# Mutating an antibody Fv against a YHS domain-containing protein

The binder covers a mostly helical, charged surface near the C-terminus of a YHS domain-containing protein from Alphaproteobacteria, with a strand and loops at its edge. Every structure and binding outcome here is computed, not measured.

Target: MKLYVLITALLGLTLFTPSYAAADEKPIYTSWRNNIAVGGYDTVSFFVGTPQLGKSEFSAQYKGATWHFQTEANRDLFLANPTAFAPQYGGYCAWAIARGKLAKGSPKHWYVENGRLYLNFNDRIRDRWLADKESFIEMADERWPDILE

Starting Fv: VH: EVQLQESGPSLVKPSQTLSLTCSVTGDSVSANRGSWIRKFPGNKLEYMGYINYNGSTSYHPSLKSRISITRDTSKNQHYLQLSSVTTEDTATYYCANRPMEYWGEGTLVTVSA VL: DIVLTQSPATLSVTPGDSVSLSCRASQSVGDFLHWYQQKSHESPRLLIKYVSQSLSGIPSRFSGSGSGTDFTLSINSVETEDFGMYFCQQRLNIQKTFGGGTKLEIK

The two are predicted to dock like this:
């Protein structure tokens, strides 16, 4: 059950507002400036090896984020099976998730293996992740999606 | 409320394949990890393996040649198959959801000639 | 293989006592260490995840601590409902090993 309560800050007050934890983190990483997944890249294009920026005219909503595609065909492929094309861990940095932290995953620092798209923060982090990726994937899979709570 | 229920035969003959079903309500098998765990006589727990939210599987190395975990998202179930069983596979079998936060009631499986 | 050794095997106490249950790993498991309770005729229940994070609905008298290879589950002022088996589990690798358990029983 997802429970989303906007916690209105009342100074130290715990009376009738639940003292529950803060709202869950977003399931899809988006920058603070907009609500666009994967930096606006067409997530289908990664699977053909040539990541391309999407266009706002070909968009979809999925898990609370806006997704852009380069073509209507790619958008329709995504909508038919979002889990096949969305990045693992919501597009957060795969190395950071394995280490118990949420950090930006960049579409410029991507990797596809076994039909799964992974994003990392930068090239150095991606290379570190690649050097032991099976271990990092197992650790991240243990934490995801609980790390969002 | 998340609930899990194991079902399947309680008696299996040696060399046969043990097949169990985990039925899940209150949560989706495609949103969470489904795990299988068994408890041997003498209270020893053994993690057997999982099917992840994305459909990938991973198995305990000692079982890797004999185990298969699958799912049917339309029925909201996941399944355990363990081939070539022996009497040492006699145990209570549990399924669990999320990283093992919710457990089924368990089902005793006896392997006997 | 990562082996988890729990001690003591049995702990006999009177309600109101405070106790500590030990779990030692044969190698570092980082913070991938979790605690379960299993009462008679029940399925295991996750109490503590990642060493010290209590699940919702777990009484505050339960707490976890430790790091690396040495971990402790503490129960402040044991209540009659707390008697049963306690298991630790590492989830760092696919073995996801359980300890042998500690039986908490009434003296």

Numbering is sequential along each chain. Binder residues carry VH or VL, and unprefixed residues are the target's.

At the outset, VH R33, VL R91 and VL K96 form salt bridges with E142, and VL K96 also reaches E138. CDR-H2 extends toward Q88, R116, D141 and W144, while VL covers M139 and R143. This design is the current lead until a variant beats it.

## 1. VH N52S + VH Y53R + VH R98Y + VL L92F

VH N52 hydrogen-bonds to D141, VH Y53 rests against W144, and VL L92 against M139. VH R98 has no consistent contact. When these mutations enter the current lead, predicted binding is greatly weakened.

No reliable binding mode emerges. Disturbing neighbouring CDR-H2 contacts may be costly, but no single mutation can be blamed.

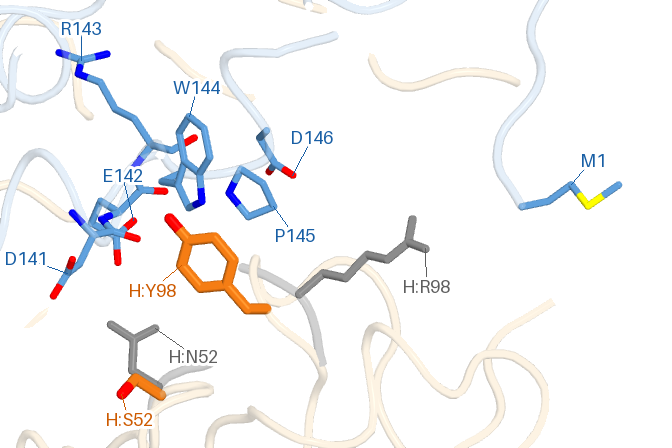
VH R98Y and VH N52S near D141–D146, with the variant laid onto the earlier pose (old side chains gray, new ones orange, target residues blue). The close-ups each come from a single predicted structure, whose polar contacts are dashed; only those that persist from model to model count as bonds in the text.

## 2. VH P99K + VH M100E + VL D31N + VL L92Y

In CDR-H3, VH P99 grazes E142 and D146, and VH M100 makes no lasting contact. VL D31 pairs with R143, and VL L92 lies against M139. Modelled binding under this combination is severely impaired.

The Fv cannot be placed with confidence. Removing the charge opposite R143 is one possible cause.

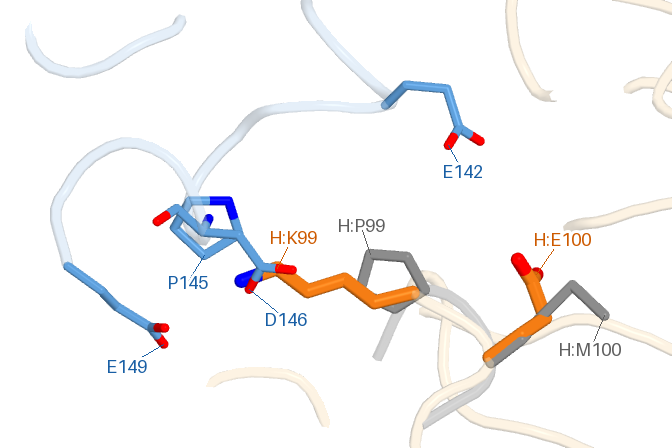
VH P99K and VH M100E near E142, P145 and D146, with the variant laid onto the earlier pose.

## 3. VH P99K + VL F32Y

VH P99 sits lightly by E142 and D146, while VL F32, in CDR-L1, packs against M139, E142 and R143. Should this pair be adopted, the target is expected to be held far more weakly.

The pose is again uncertain, so contacts cannot explain why the pair fails in this background.

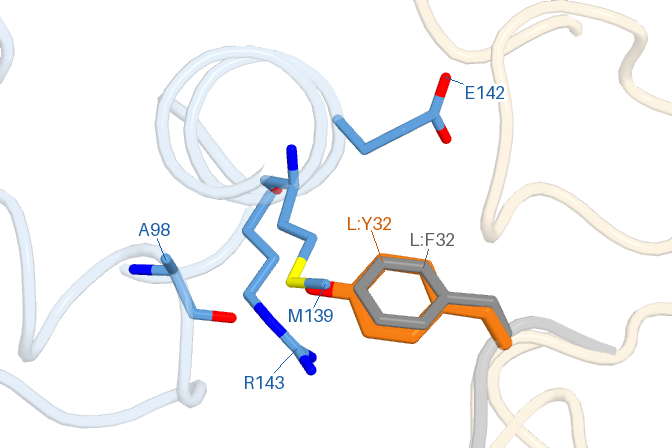
VL F32Y near A98, M139, E142 and R143, with the variant laid onto the earlier pose.

## 4. VH N52G + VH G55F

Both positions are in CDR-H2, where VH N52 bonds to D141 and VH G55 brushes R116. When the pair is introduced, predicted binding falls sharply.

No dependable complex results. Glycine permits backbone angles that other residues resist, so removing one and adding another may reshape the loop.

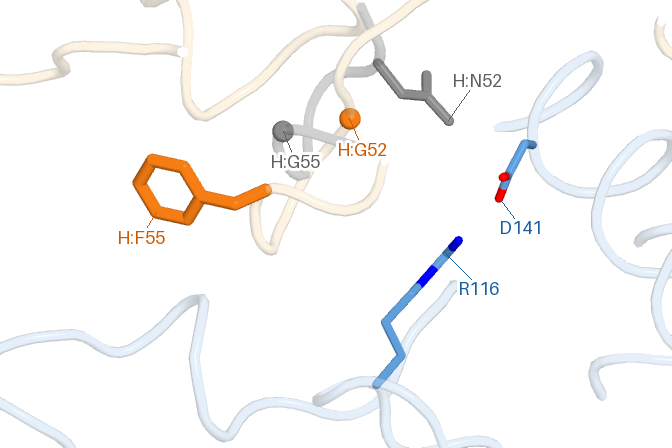
VH N52G and VH G55F beside R116 and D141.

## 5. VH Y53F + VH N54Q + VH S56E + VL F32M

VH Y53 leans on W144, VH N54 hydrogen-bonds to Q88 and R116, and VH S56 skims R116. VL F32 covers M139, E142 and R143. Computed binding under these mutations is badly impaired.

The placement is unreliable. Even conservative changes may upset hydrogen-bond geometry, though their effects cannot be separated here.

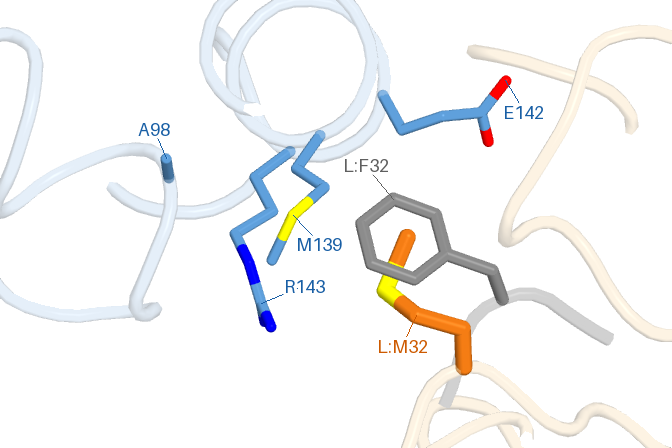
VL F32M beside A98, M139, E142 and R143.

## 6. VH S56D + VL L92K

VH S56 only just reaches R116, and VL L92, in CDR-L3, packs against M139. Should these mutations be adopted, the target is predicted to be held more tightly. This variant becomes the current lead.

VH D56 forms a salt bridge with R116, and VH R33 gains one with E138. VL K92 only grazes E138 and M139. Better charge pairing probably outweighs the lost packing, although neither mutation is tested alone.

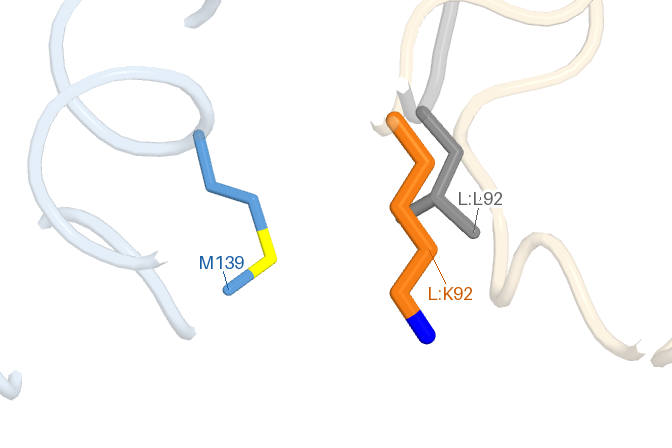
VL L92K beside M139.

## 7. VH Y53L + VL K92P

In the current lead, VH Y53 hydrogen-bonds to Q88 and rests on W144, while VL K92 lightly touches E138 and M139. When this pair is introduced, modelled binding is much weakened.

VH L53 packs against W144 and P145 but cannot bond to Q88, and VL P92 skims S135 and E138. VH R33 loses its bridge to E138, and VH E101 sits close to the like-charged D146. Poorer polar complementarity is a plausible cause.

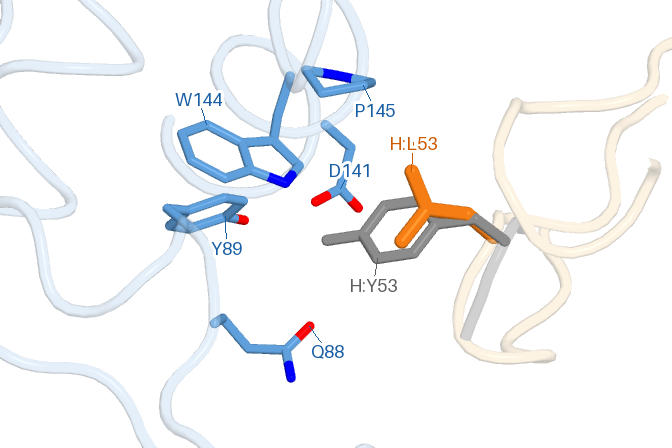
VH Y53L among Q88, D141, W144 and P145.

## 8. VH Y50G + VL F32Y

VH Y50 hydrogen-bonds to E138 and packs against it, and VL F32 spans M139, E142 and R143. Predicted binding under this pair is improved, and the variant becomes the current lead.

VH G50 makes no steady contact, VL Y32 keeps the packing on M139, and VL D31 loses its bridge to R143. Meanwhile VH Y53 gains contact with P145, and VH P99 with E142. The Fv may be settling differently, but the contacts do not clearly explain the gain.

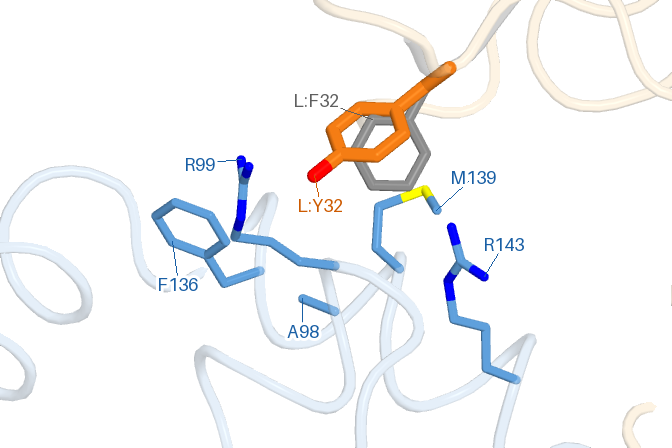
VL F32Y near A98, M139 and R143, with the old binder laid onto the new pose.

## 9. VH G50Y + VL D31N

Neither VH G50 nor VL D31 consistently touches the target in the current lead. Should both be replaced, the target is expected to be held much more weakly.

VH Y50 regains its hydrogen bond to E138, VL N31 grazes R143, and VH N52 stops packing against D141. These small shifts hardly account for the drop. Since variant 2 also carries VL D31N, the negative charge near R143 may matter even without a stable bridge.

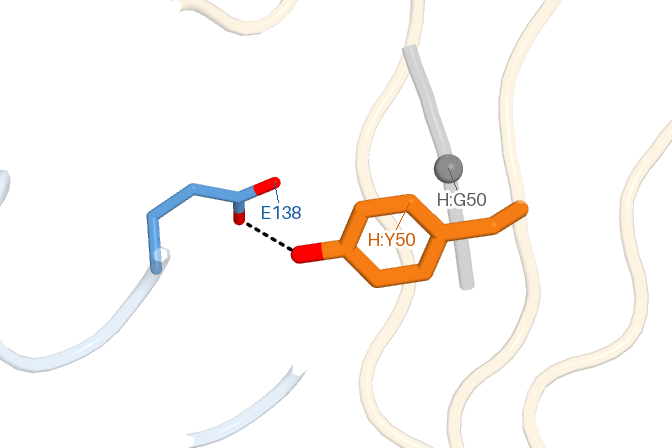
VH G50Y beside E138.

## 10. VH M100V + VL Y32R

VH M100 brushes E142, and VL Y32 lies against M139. When these mutations enter the current lead, computed binding is greatly weakened.

VL R32 still packs against M139, but VH V100 has no lasting contact. VL K96 loses its packing on E142, while VH Y53 gains some on D141. An arginine so near R143 may be repelled, although the valine could also contribute.

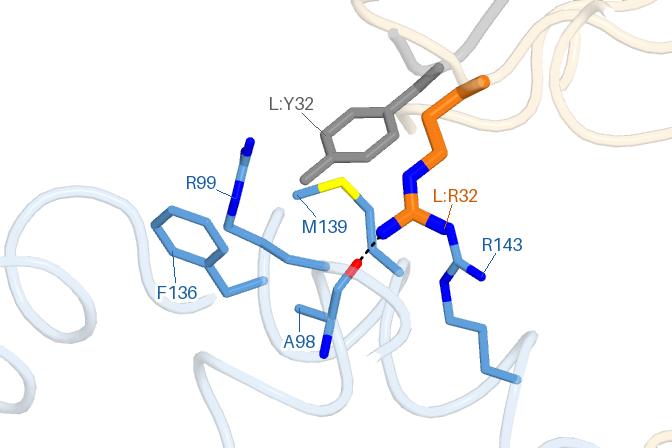
VL Y32R near A98, R99, M139 and R143.

## 11. VH D56W + VL N93T

VH D56 forms a salt bridge with R116, and VL N93 just reaches E138. Predicted binding under this pair is strongly impaired.

VH W56 lies against R116, and VL T93 skims S135 and E138. Tryptophan can stack with arginine but cannot balance its charge, so the lost bridge is the likeliest cause, consistent with variant 6.

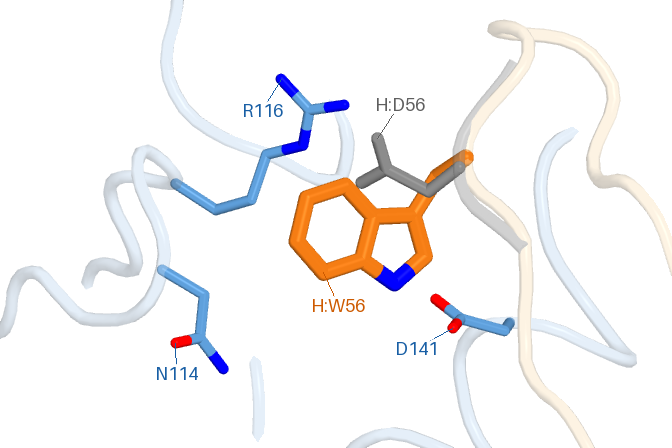
VH D56W near N114, R116 and D141, with the old binder laid onto the new pose.

## 12. VH R33H + VH S58H + VL K92H + VL K96Y

VH R33 and VL K96 each bridge to E138 and E142. VH S58 grazes E138, and VL K92 grazes S135, E138 and M139. Should this set be adopted, the target is predicted to be held far more weakly.

No trustworthy pose is found. Tyrosine is uncharged and histidine largely so at neutral pH, which probably leaves the target's glutamates short of partners.

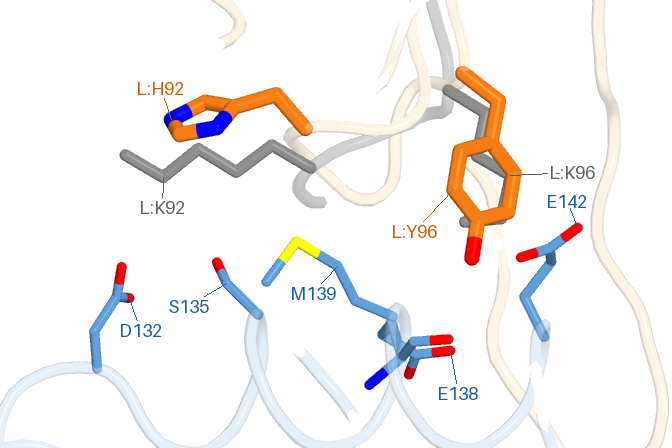
VL K96Y and VL K92H facing S135, E138, M139 and E142.

## 13. VH A31G + VH N32R + VL Y50W + VL K96R

In CDR-H1, VH A31 and VH N32 lightly touch P145 and D146. VL Y50 packs against R143, and VL K96 pairs with E138 and E142. When these mutations are introduced, modelled binding is weakened.

VH G31 still grazes P145, while VH R32 packs against it and bridges to D146 and E149. VL W50 covers E142 and R143, VL R96 keeps the glutamate bridges, and VL D31 regains R143. However, VH R98 loses a bridge to D146, and VH Y53 shifts from P145 to D141. The new contacts may partly displace old ones, but the decline has no clear explanation.

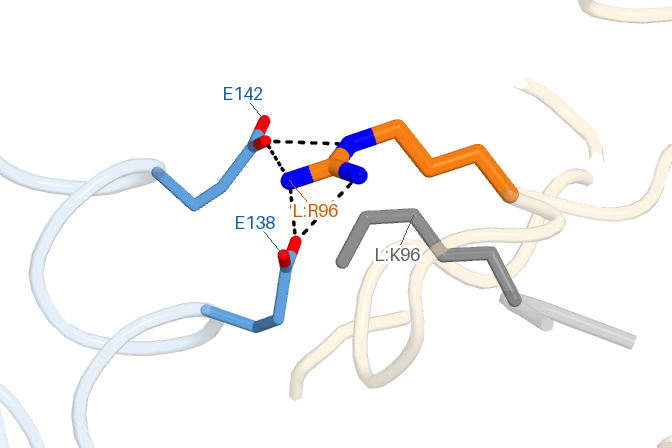
VL K96R beside E138 and E142.

## 14. VH G50Y + VH P99K + VH M100D + VL Q53E

VH P99 packs against E142, and VH M100 brushes it. VH G50 and VL Q53 have no consistent contact. Predicted binding under these mutations is improved, making this variant the current lead.

VH K99 bridges to D146, packs against E142 and hydrogen-bonds to the backbone of E142 and W144. VH Y50 again bonds to E138, while VH D100 and VL E53 make no steady contact. VL D31 recovers R143, and VL Y32 bonds to the M139 backbone. VH R33 trades E138 for the D141 backbone, and VH N52 releases D141.

The lysine plausibly helps by satisfying carbonyls and an aspartate at the helix end, though it is not isolated. VH P99K and VH G50Y both appear in losing variants, so their value seems to depend on context.

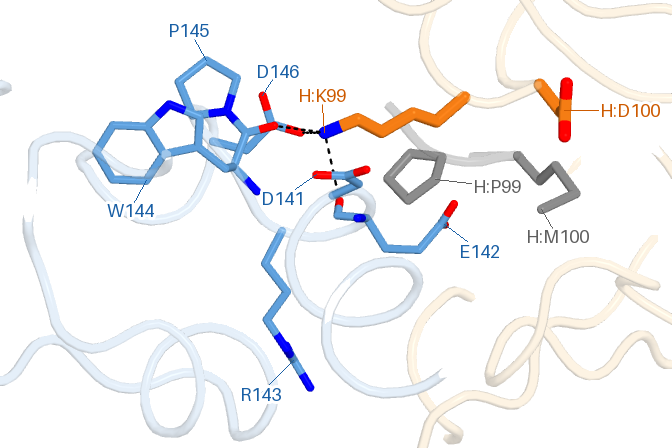
VH P99K and VH M100D beside D141–D146.

## The resulting design

Variant 14 is the best overall, with a confidently modelled interface and much better predicted binding than the start. It carries VH S56D + VH P99K + VH M100D + VL F32Y + VL Q53E + VL L92K, with VH Y50 restored.

Final Fv: VH: EVQLQESGPSLVKPSQTLSLTCSVTGDSVSANRGSWIRKFPGNKLEYMGYINYNGDTSYHPSLKSRISITRDTSKNQHYLQLSSVTTEDTATYYCANRKDEYWGEGTLVTVSA VL: DIVLTQSPATLSVTPGDSVSLSCRASQSVGDYLHWYQQKSHESPRLLIKYVSESLSGIPSRFSGSGSGTDFTLSINSVETEDFGMYFCQQRKNIQKTFGGGTKLEIK

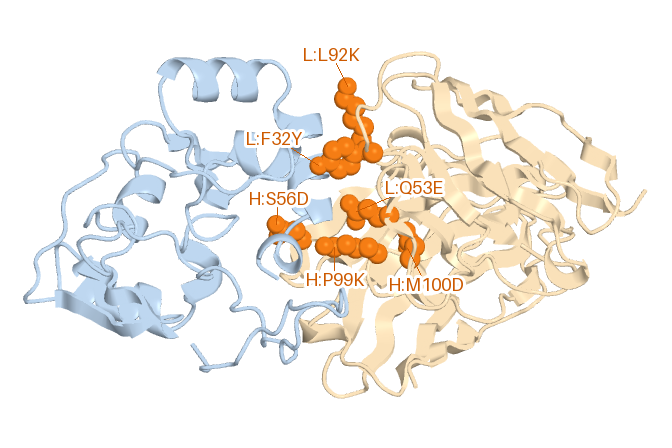
The final complex, with the target pale blue, the binder pale orange and side chains that differ from the start as orange spheres.

## What this target wants

The predictions favor positive side chains facing the acidic residues: VH R33, VL R91 and VL K96 around E142, VL K96 also at E138, and VH K99 at D146. They favor aspartates facing the arginines, with VH D56 at R116 and VL D31 at R143.

Tyrosines supply packing and hydrogen bonds around these charges. VH Y53 rests on W144, VL Y32 on M139 and VL Y50 on R143, while VH N54 bonds to Q88. VH Y50 bonds to E138, although glycine is tolerated there in one background.

The predictions argue against neutralizing these charged positions, placing arginine at VL 32, or remodelling several CDR-H2 residues together. Extra contacts alone do not ensure better predicted binding, and because every variant combines mutations, each single-position preference remains an inference.